# Nanobody substitutions against a probable Fe(2+)-trafficking protein

The target is a probable Fe(2+)-trafficking protein from Psittacicella.

Target sequence: MTRMVFCQYLNKEAPGLPAQFYPGEIGKRIFENISAEAWAIWLKKQTMLVNEHHYNLMNLEHRKILEQAMVDFLFNGKDVTVKGYVAPEKEEQEQEQGEGRFKAL

Starting nanobody binder, numbered sequentially along the chain: QVQLVESGGALVQPGGSLRLSCAASGFTLPILTVRWYRQAPGKEREWVAGMKTVNSETSYEDSVKGRFTISRDDARNTVYLQMNSLKPEDTAVYYCNVYTERNYWGQGTQVTVSS

All complexes described here are computer models, and the binding outcomes drawn from them are predictions, not measurements.

Variant 1. The first substitution is lysine in place of the binder's Glu57, a CDR2 residue whose backbone hydrogen-bonds to target Asn11. As far as binding the target goes, it is predicted to be highly detrimental. The model finds no reliable binding arrangement. Lysine has the same backbone groups, so the charge reversal may be responsible, perhaps because target Lys12 adjoins this site.

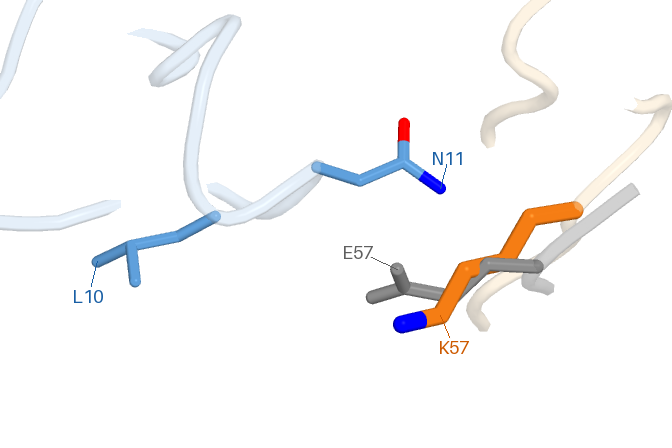
Lysine in place of Glu57 near target Leu10 and Asn11, with the old side chain gray, the new one orange and target residues blue. Each close-up shows one of several predicted models, with close polar atoms joined by dashes; a bond that most other predictions lack is treated as absent in the text.

Variant 2. Alanine goes in place of Val54, which rests against target Gly77 and Ala104 from CDR2. Against the running best, still the starting design, this variant likely loses on binding. Its placement on the target is uncertain. Alanine is probably too short to cover these two small residues.

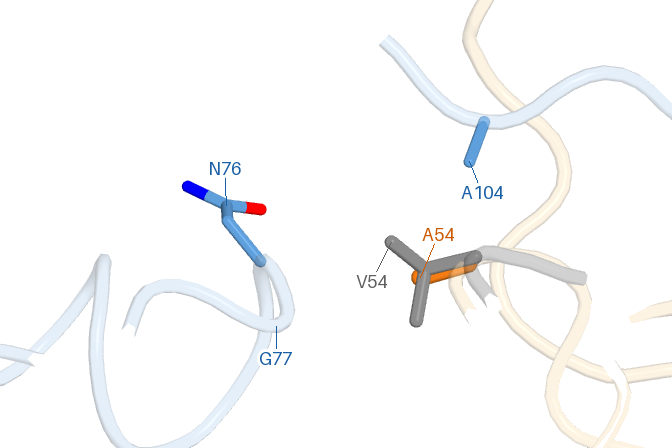
Alanine in place of Val54, overlaid on the earlier pose, with target Asn76, Gly77 and Ala104.

Variant 3. This variant has asparagine in place of Thr58, a CDR2 residue that only grazes target Asn11. The predicted change in binding is a clear decrease. No dependable complex emerges. So light a contact explains little, but threonine's branched side chain may steady the backbone between binder Glu57 and Ser59, which both hydrogen-bond to target Asn11.

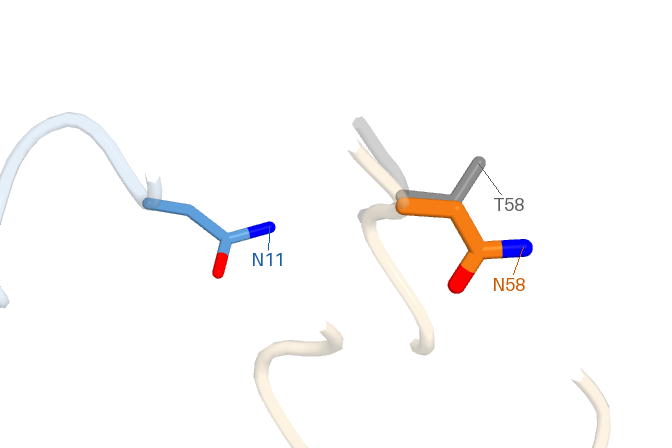
Asparagine in place of Thr58, beside target Asn11.

Variant 4. Histidine is tried in place of CDR2's Lys52, which hydrogen-bonds to the backbone of target Tyr9 and lies against target Asn11. For this binder, the substitution is expected to hinder binding severely. The model cannot place the variant with confidence. A shorter, mostly uncharged ring probably cannot reach the backbone as lysine's flexible amine does.

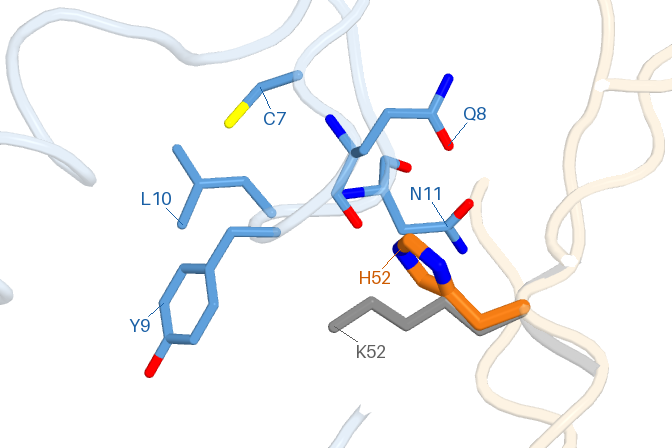
Histidine in place of Lys52, overlaid on the earlier pose, with target Cys7 through Asn11.

Variant 5. Serine in place of Thr58 revisits the light contact with target Asn11. In the prediction, this variant probably binds much less strongly. It has no well-defined docking position. Serine keeps the hydroxyl, so together with the asparagine result this suggests that threonine's methyl group and branching are what matter.

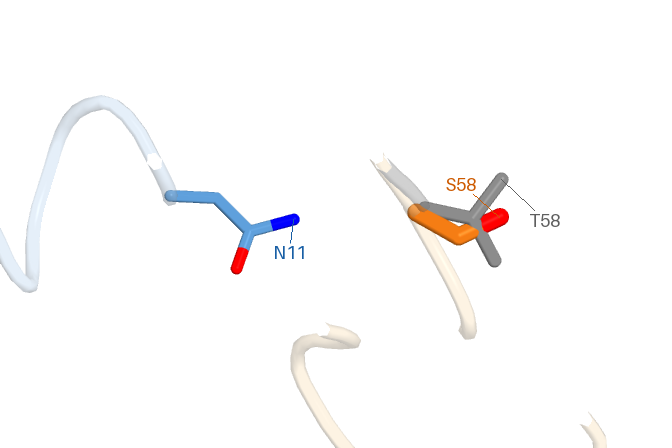
Serine in place of Thr58, overlaid on the earlier pose, with target Asn11.

Variant 6. Proline goes in place of Gly50, a CDR2 residue in marginal contact with target Asn11. The variant's affinity for the target is estimated to be far lower than that of the running best. No convincing complex forms in the model. Proline adds bulk, restricts the backbone and removes an amide hydrogen, any of which could distort CDR2.

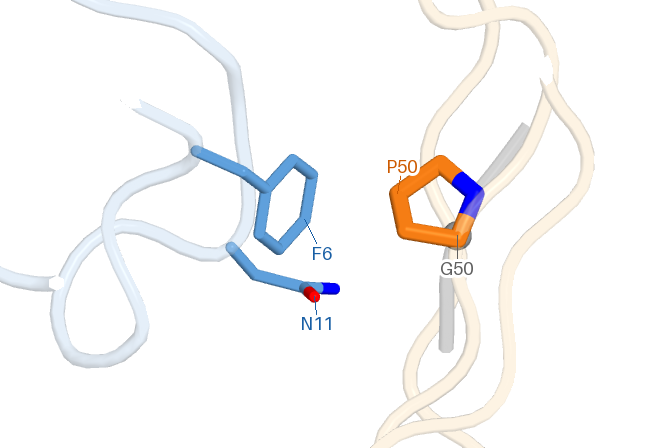
Proline in place of Gly50, with target Phe6 and Asn11.

Variant 7. The substitution is histidine in place of Tyr99 in CDR3. The tyrosine leans on target Gln8 and Asn33 and hydrogen-bonds to target Arg29 and Asn33. For binding, the change is predicted to be strongly detrimental. The variant's position is left unresolved. Histidine's smaller ring likely cannot combine the same packing with the reach of the tyrosine hydroxyl.

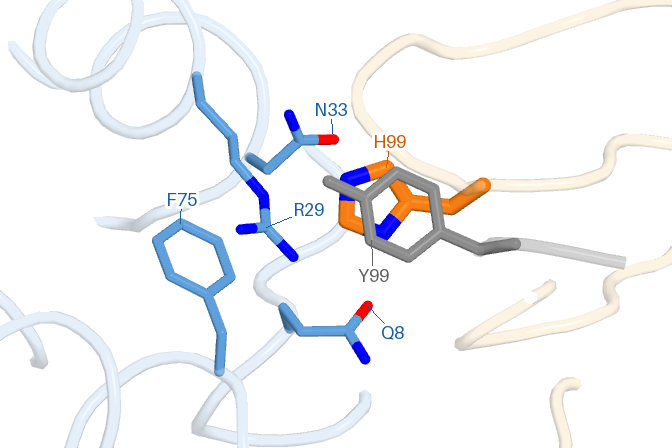
Histidine in place of Tyr99, with target Gln8, Arg29, Asn33 and Phe75.

Variant 8. Asparagine is tried in place of Arg35, which lies against target Phe6 from CDR1. Against the running best, it likely loses on binding by a wide margin. The model settles on no trustworthy pose. Arginine's long chain and flat, charged tip suit an aromatic ring, and asparagine probably falls short of it.

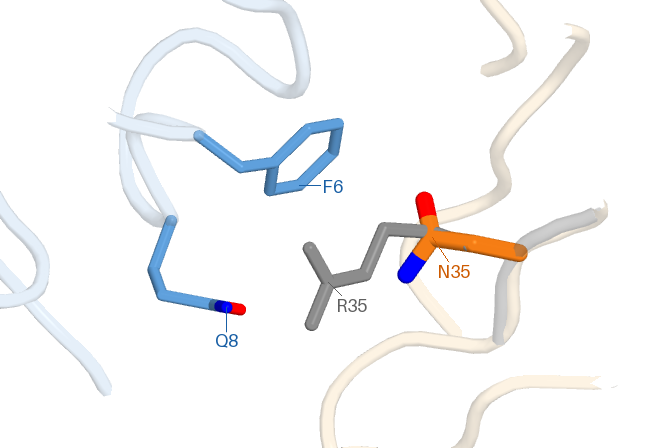
Asparagine in place of Arg35, overlaid on the earlier pose, with target Phe6 and Gln8.

Variant 9. Phenylalanine in place of Val54 puts a large ring where valine meets target Gly77 and Ala104. The computed change in binding is a large decrease. No reliable arrangement is found. With alanine also disfavored, the site seems to fit a medium side chain, and the ring probably crowds it.

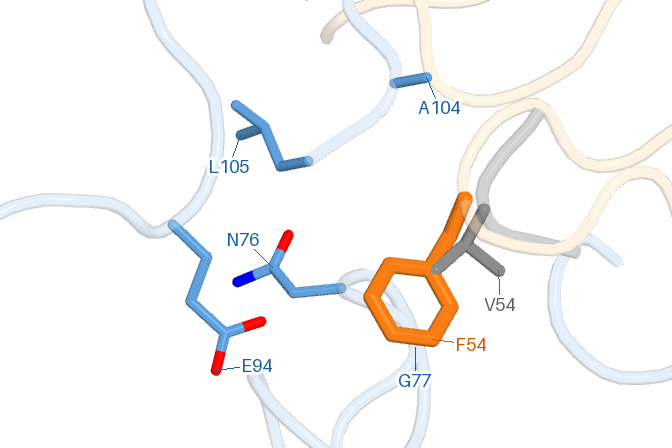
Phenylalanine in place of Val54, with target Asn76, Gly77, Glu94, Ala104 and Leu105.

Variant 10. This variant has threonine in place of Met51, a CDR2 residue that just brushes target Asn11. The substitution is expected to hinder binding greatly. The modeled docking is uncertain. The contact is too light to explain this, although branching next to the backbone may disturb CDR2 at this position.

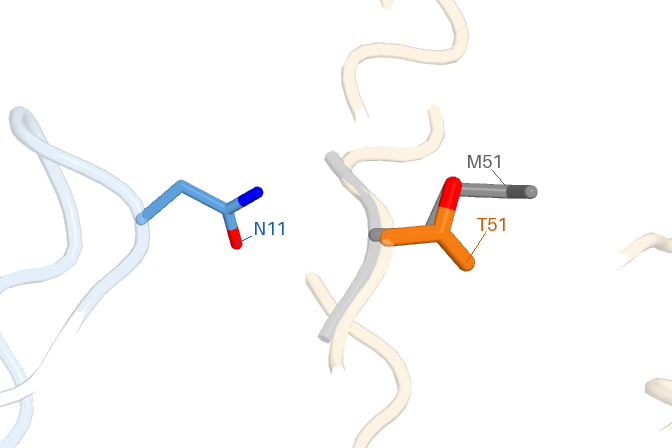
Threonine in place of Met51, overlaid on the earlier pose, with target Asn11.

Variant 11. Glutamine in place of Met51 changes the same faint contact with target Asn11. In the model, this variant probably binds about as strongly as the running best, and it is not carried forward. Glutamine also only brushes target Asn11. Its similar length and lack of branching near the backbone may let it stand in for methionine.

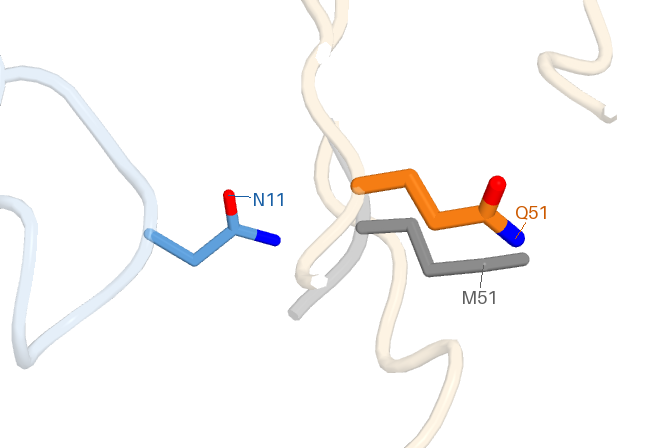
Glutamine in place of Met51, beside target Asn11.

Variant 12. Glutamate goes in place of Lys52, the residue that bonds to the target's Tyr9 backbone and rests on its Asn11. Affinity is estimated to be far below that of the running best. The variant has no credible pose. A carboxylate cannot donate a hydrogen bond to a backbone carbonyl, so this result, like histidine's, points to a need for a long, positive donor.

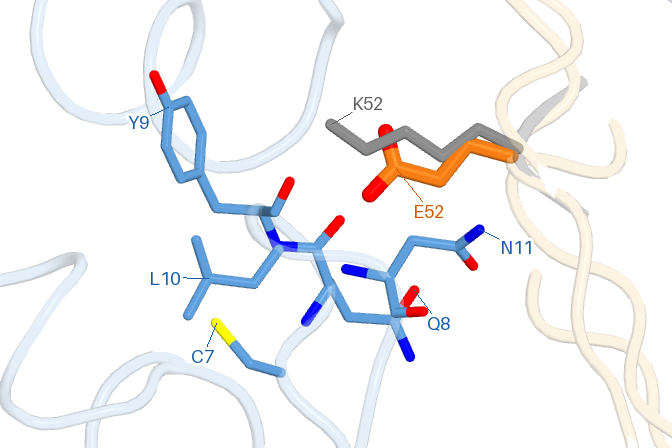
Glutamate in place of Lys52, overlaid on the earlier pose, with target Cys7 through Asn11.

Variant 13. Arginine is tried in place of CDR1's Pro30, which makes only glancing contact with target Gln97, Arg101 and Leu105. As far as binding goes, the substitution is predicted to be beneficial, and the variant becomes the running best. Arg30 packs against target Leu105. Its length probably lets it reach the target's C-terminal tail more fully than proline does.

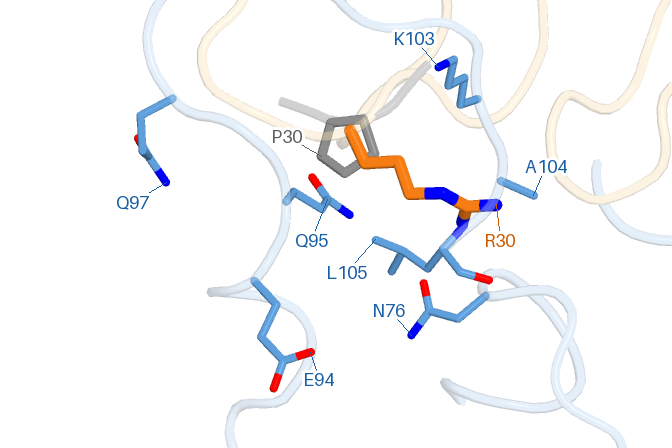
Arginine in place of Pro30, with target Asn76, Glu94, Gln95, Gln97 and Lys103 through Leu105.

Variant 14. Isoleucine goes in place of CDR1's Leu32, which in the running best only skims target Arg29, Phe75 and Asn76. This variant likely wins on binding by a wide margin, and it becomes the running best. Ile32 sits against target Phe75. Elsewhere, binder Arg30 gains contact with target Asn76, binder Ile31 with target Arg101, and binder Asn77 with target Gly100. The two side chains are isomers, so shape probably accounts for a better seating of CDR1.

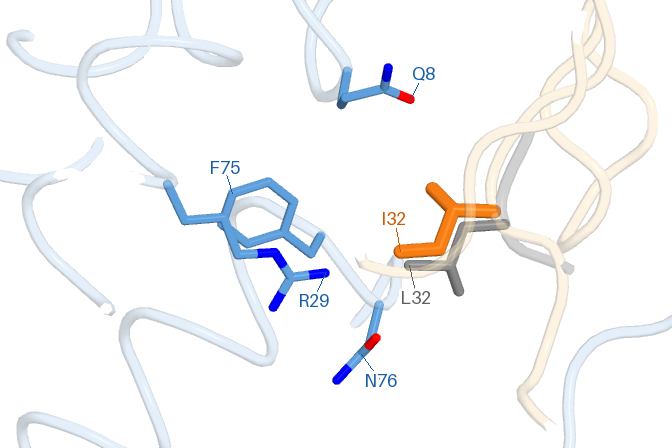
Isoleucine in place of Leu32, with target Gln8, Arg29, Phe75 and Asn76.

Variant 15. Asparagine is tried in place of Met51, which still has only slight contact with target Asn11. The predicted change in binding is a clear increase, and this becomes the running best. Asn51 hardly touches target Asn11 either, but the binder shifts. Its Arg30 trades target Leu105 for Arg101, its Ile31 leaves target Arg101, and its Arg72 loses a hydrogen bond to the target's Phe102 backbone. These contacts do not explain the gain, which may come indirectly from the shape of CDR2.

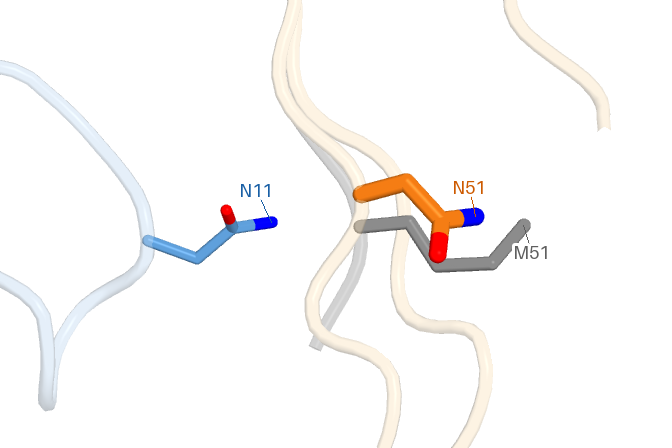
Asparagine in place of Met51, beside target Asn11.

Variant 16. Valine goes in place of the binder's Glu101, a CDR3 residue at the edge of contact with target Arg29. The substitution is expected to hinder binding severely. Valine does pack against target Arg29, but binder Arg30 loses target Arg101 and binder Asn77 loses target Phe102. Glutamate may supply an attraction to target Arg29 that nonpolar contact cannot replace.

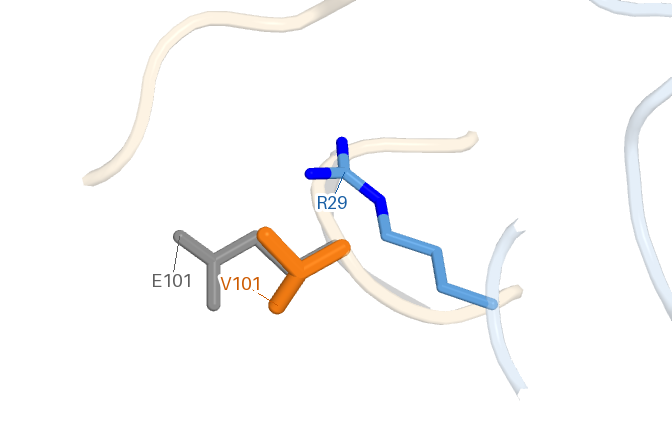
Valine in place of the binder's Glu101, beside target Arg29.

Variant 17. This variant has valine in place of CDR2's Thr53, which rests on target Arg101 in the running best. In the prediction, it probably binds much less strongly. The model gives it no secure position. Valine matches threonine in shape, so the lost hydroxyl is the likely cause, although that group shows no hydrogen bond to the target.

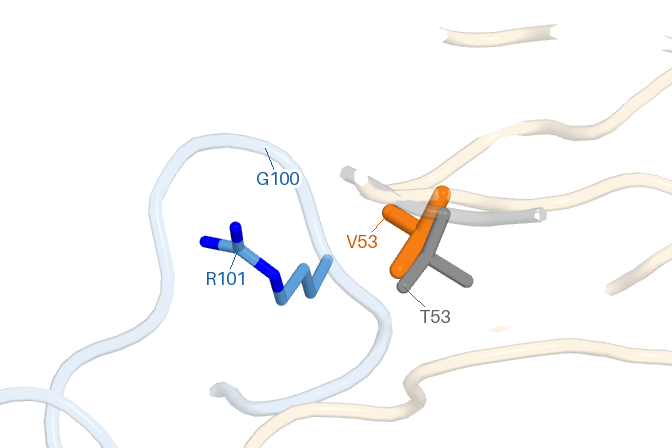
Valine in place of Thr53, overlaid on the earlier pose, with target Gly100 and Arg101.

Variant 18. Methionine is tried in place of CDR1's Val34, which packs against target Phe102. Affinity is estimated to be close to that of the running best, which stays unchanged. Met34 makes no consistent target contact, and the binder shifts. Its Ile31 and Asn77 lose target Phe102, and its Arg30 loses target Arg101. The contacts do not explain why these losses cost so little.

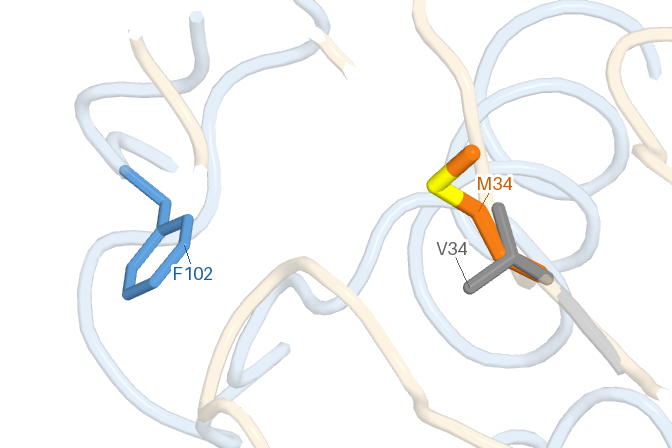
Methionine in place of Val34, beside target Phe102.

The best design overall is variant 15, which carries arginine in place of Pro30, isoleucine in place of Leu32 and asparagine in place of Met51. It is predicted to bind far better than the starting design, with a confidently modeled interface.

Final sequence: QVQLVESGGALVQPGGSLRLSCAASGFTLRIITVRWYRQAPGKEREWVAGNKTVNSETSYEDSVKGRFTISRDDARNTVYLQMNSLKPEDTAVYYCNVYTERNYWGQGTQVTVSS

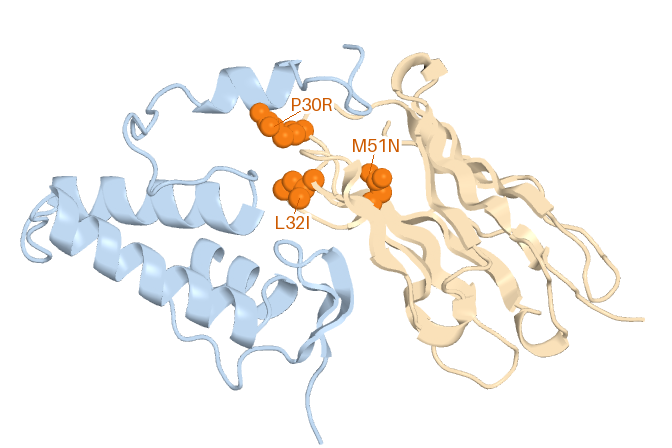
The final complex, with the target pale blue, the binder pale orange and the side chains that differ from the start as orange spheres.

Against the target's Phe6 to Glu13 stretch, the predictions favor keeping the starting residues. Binder Arg35 and Trp47 cover target Phe6, Thr33 bonds to target Gln8, Lys52 donates to the target's Tyr9 backbone, and Glu57 and Ser59 bond to target Asn11. Supporting them, the models prefer glycine at binder position 50, asparagine at 51 and threonine at 58.

On the target's helices, the predictions favor tyrosine at binder position 99 for hydrogen bonds to Arg29 and Asn33, glutamate at 101 near Arg29, and isoleucine at 32 against Phe75. Target Gly77 suits a medium side chain, valine, at binder position 54.

Toward the target's C terminus, the models favor a long arginine at binder position 30, finally resting on target Gln95 and Arg101, and a polar threonine at 53. Target Phe102 is surrounded by binder Ala24, Ile31, Val34, Arg72, Asn77 and Val79, although position 34 tolerates methionine.

The predictions argue against reversing or removing the CDR2 and CDR3 charges tested, shortening Arg35 or Tyr99, resizing Val54, and putting proline at 50 or threonine at 51. Even conservative substitutions at Thr53 and Thr58 are disfavored.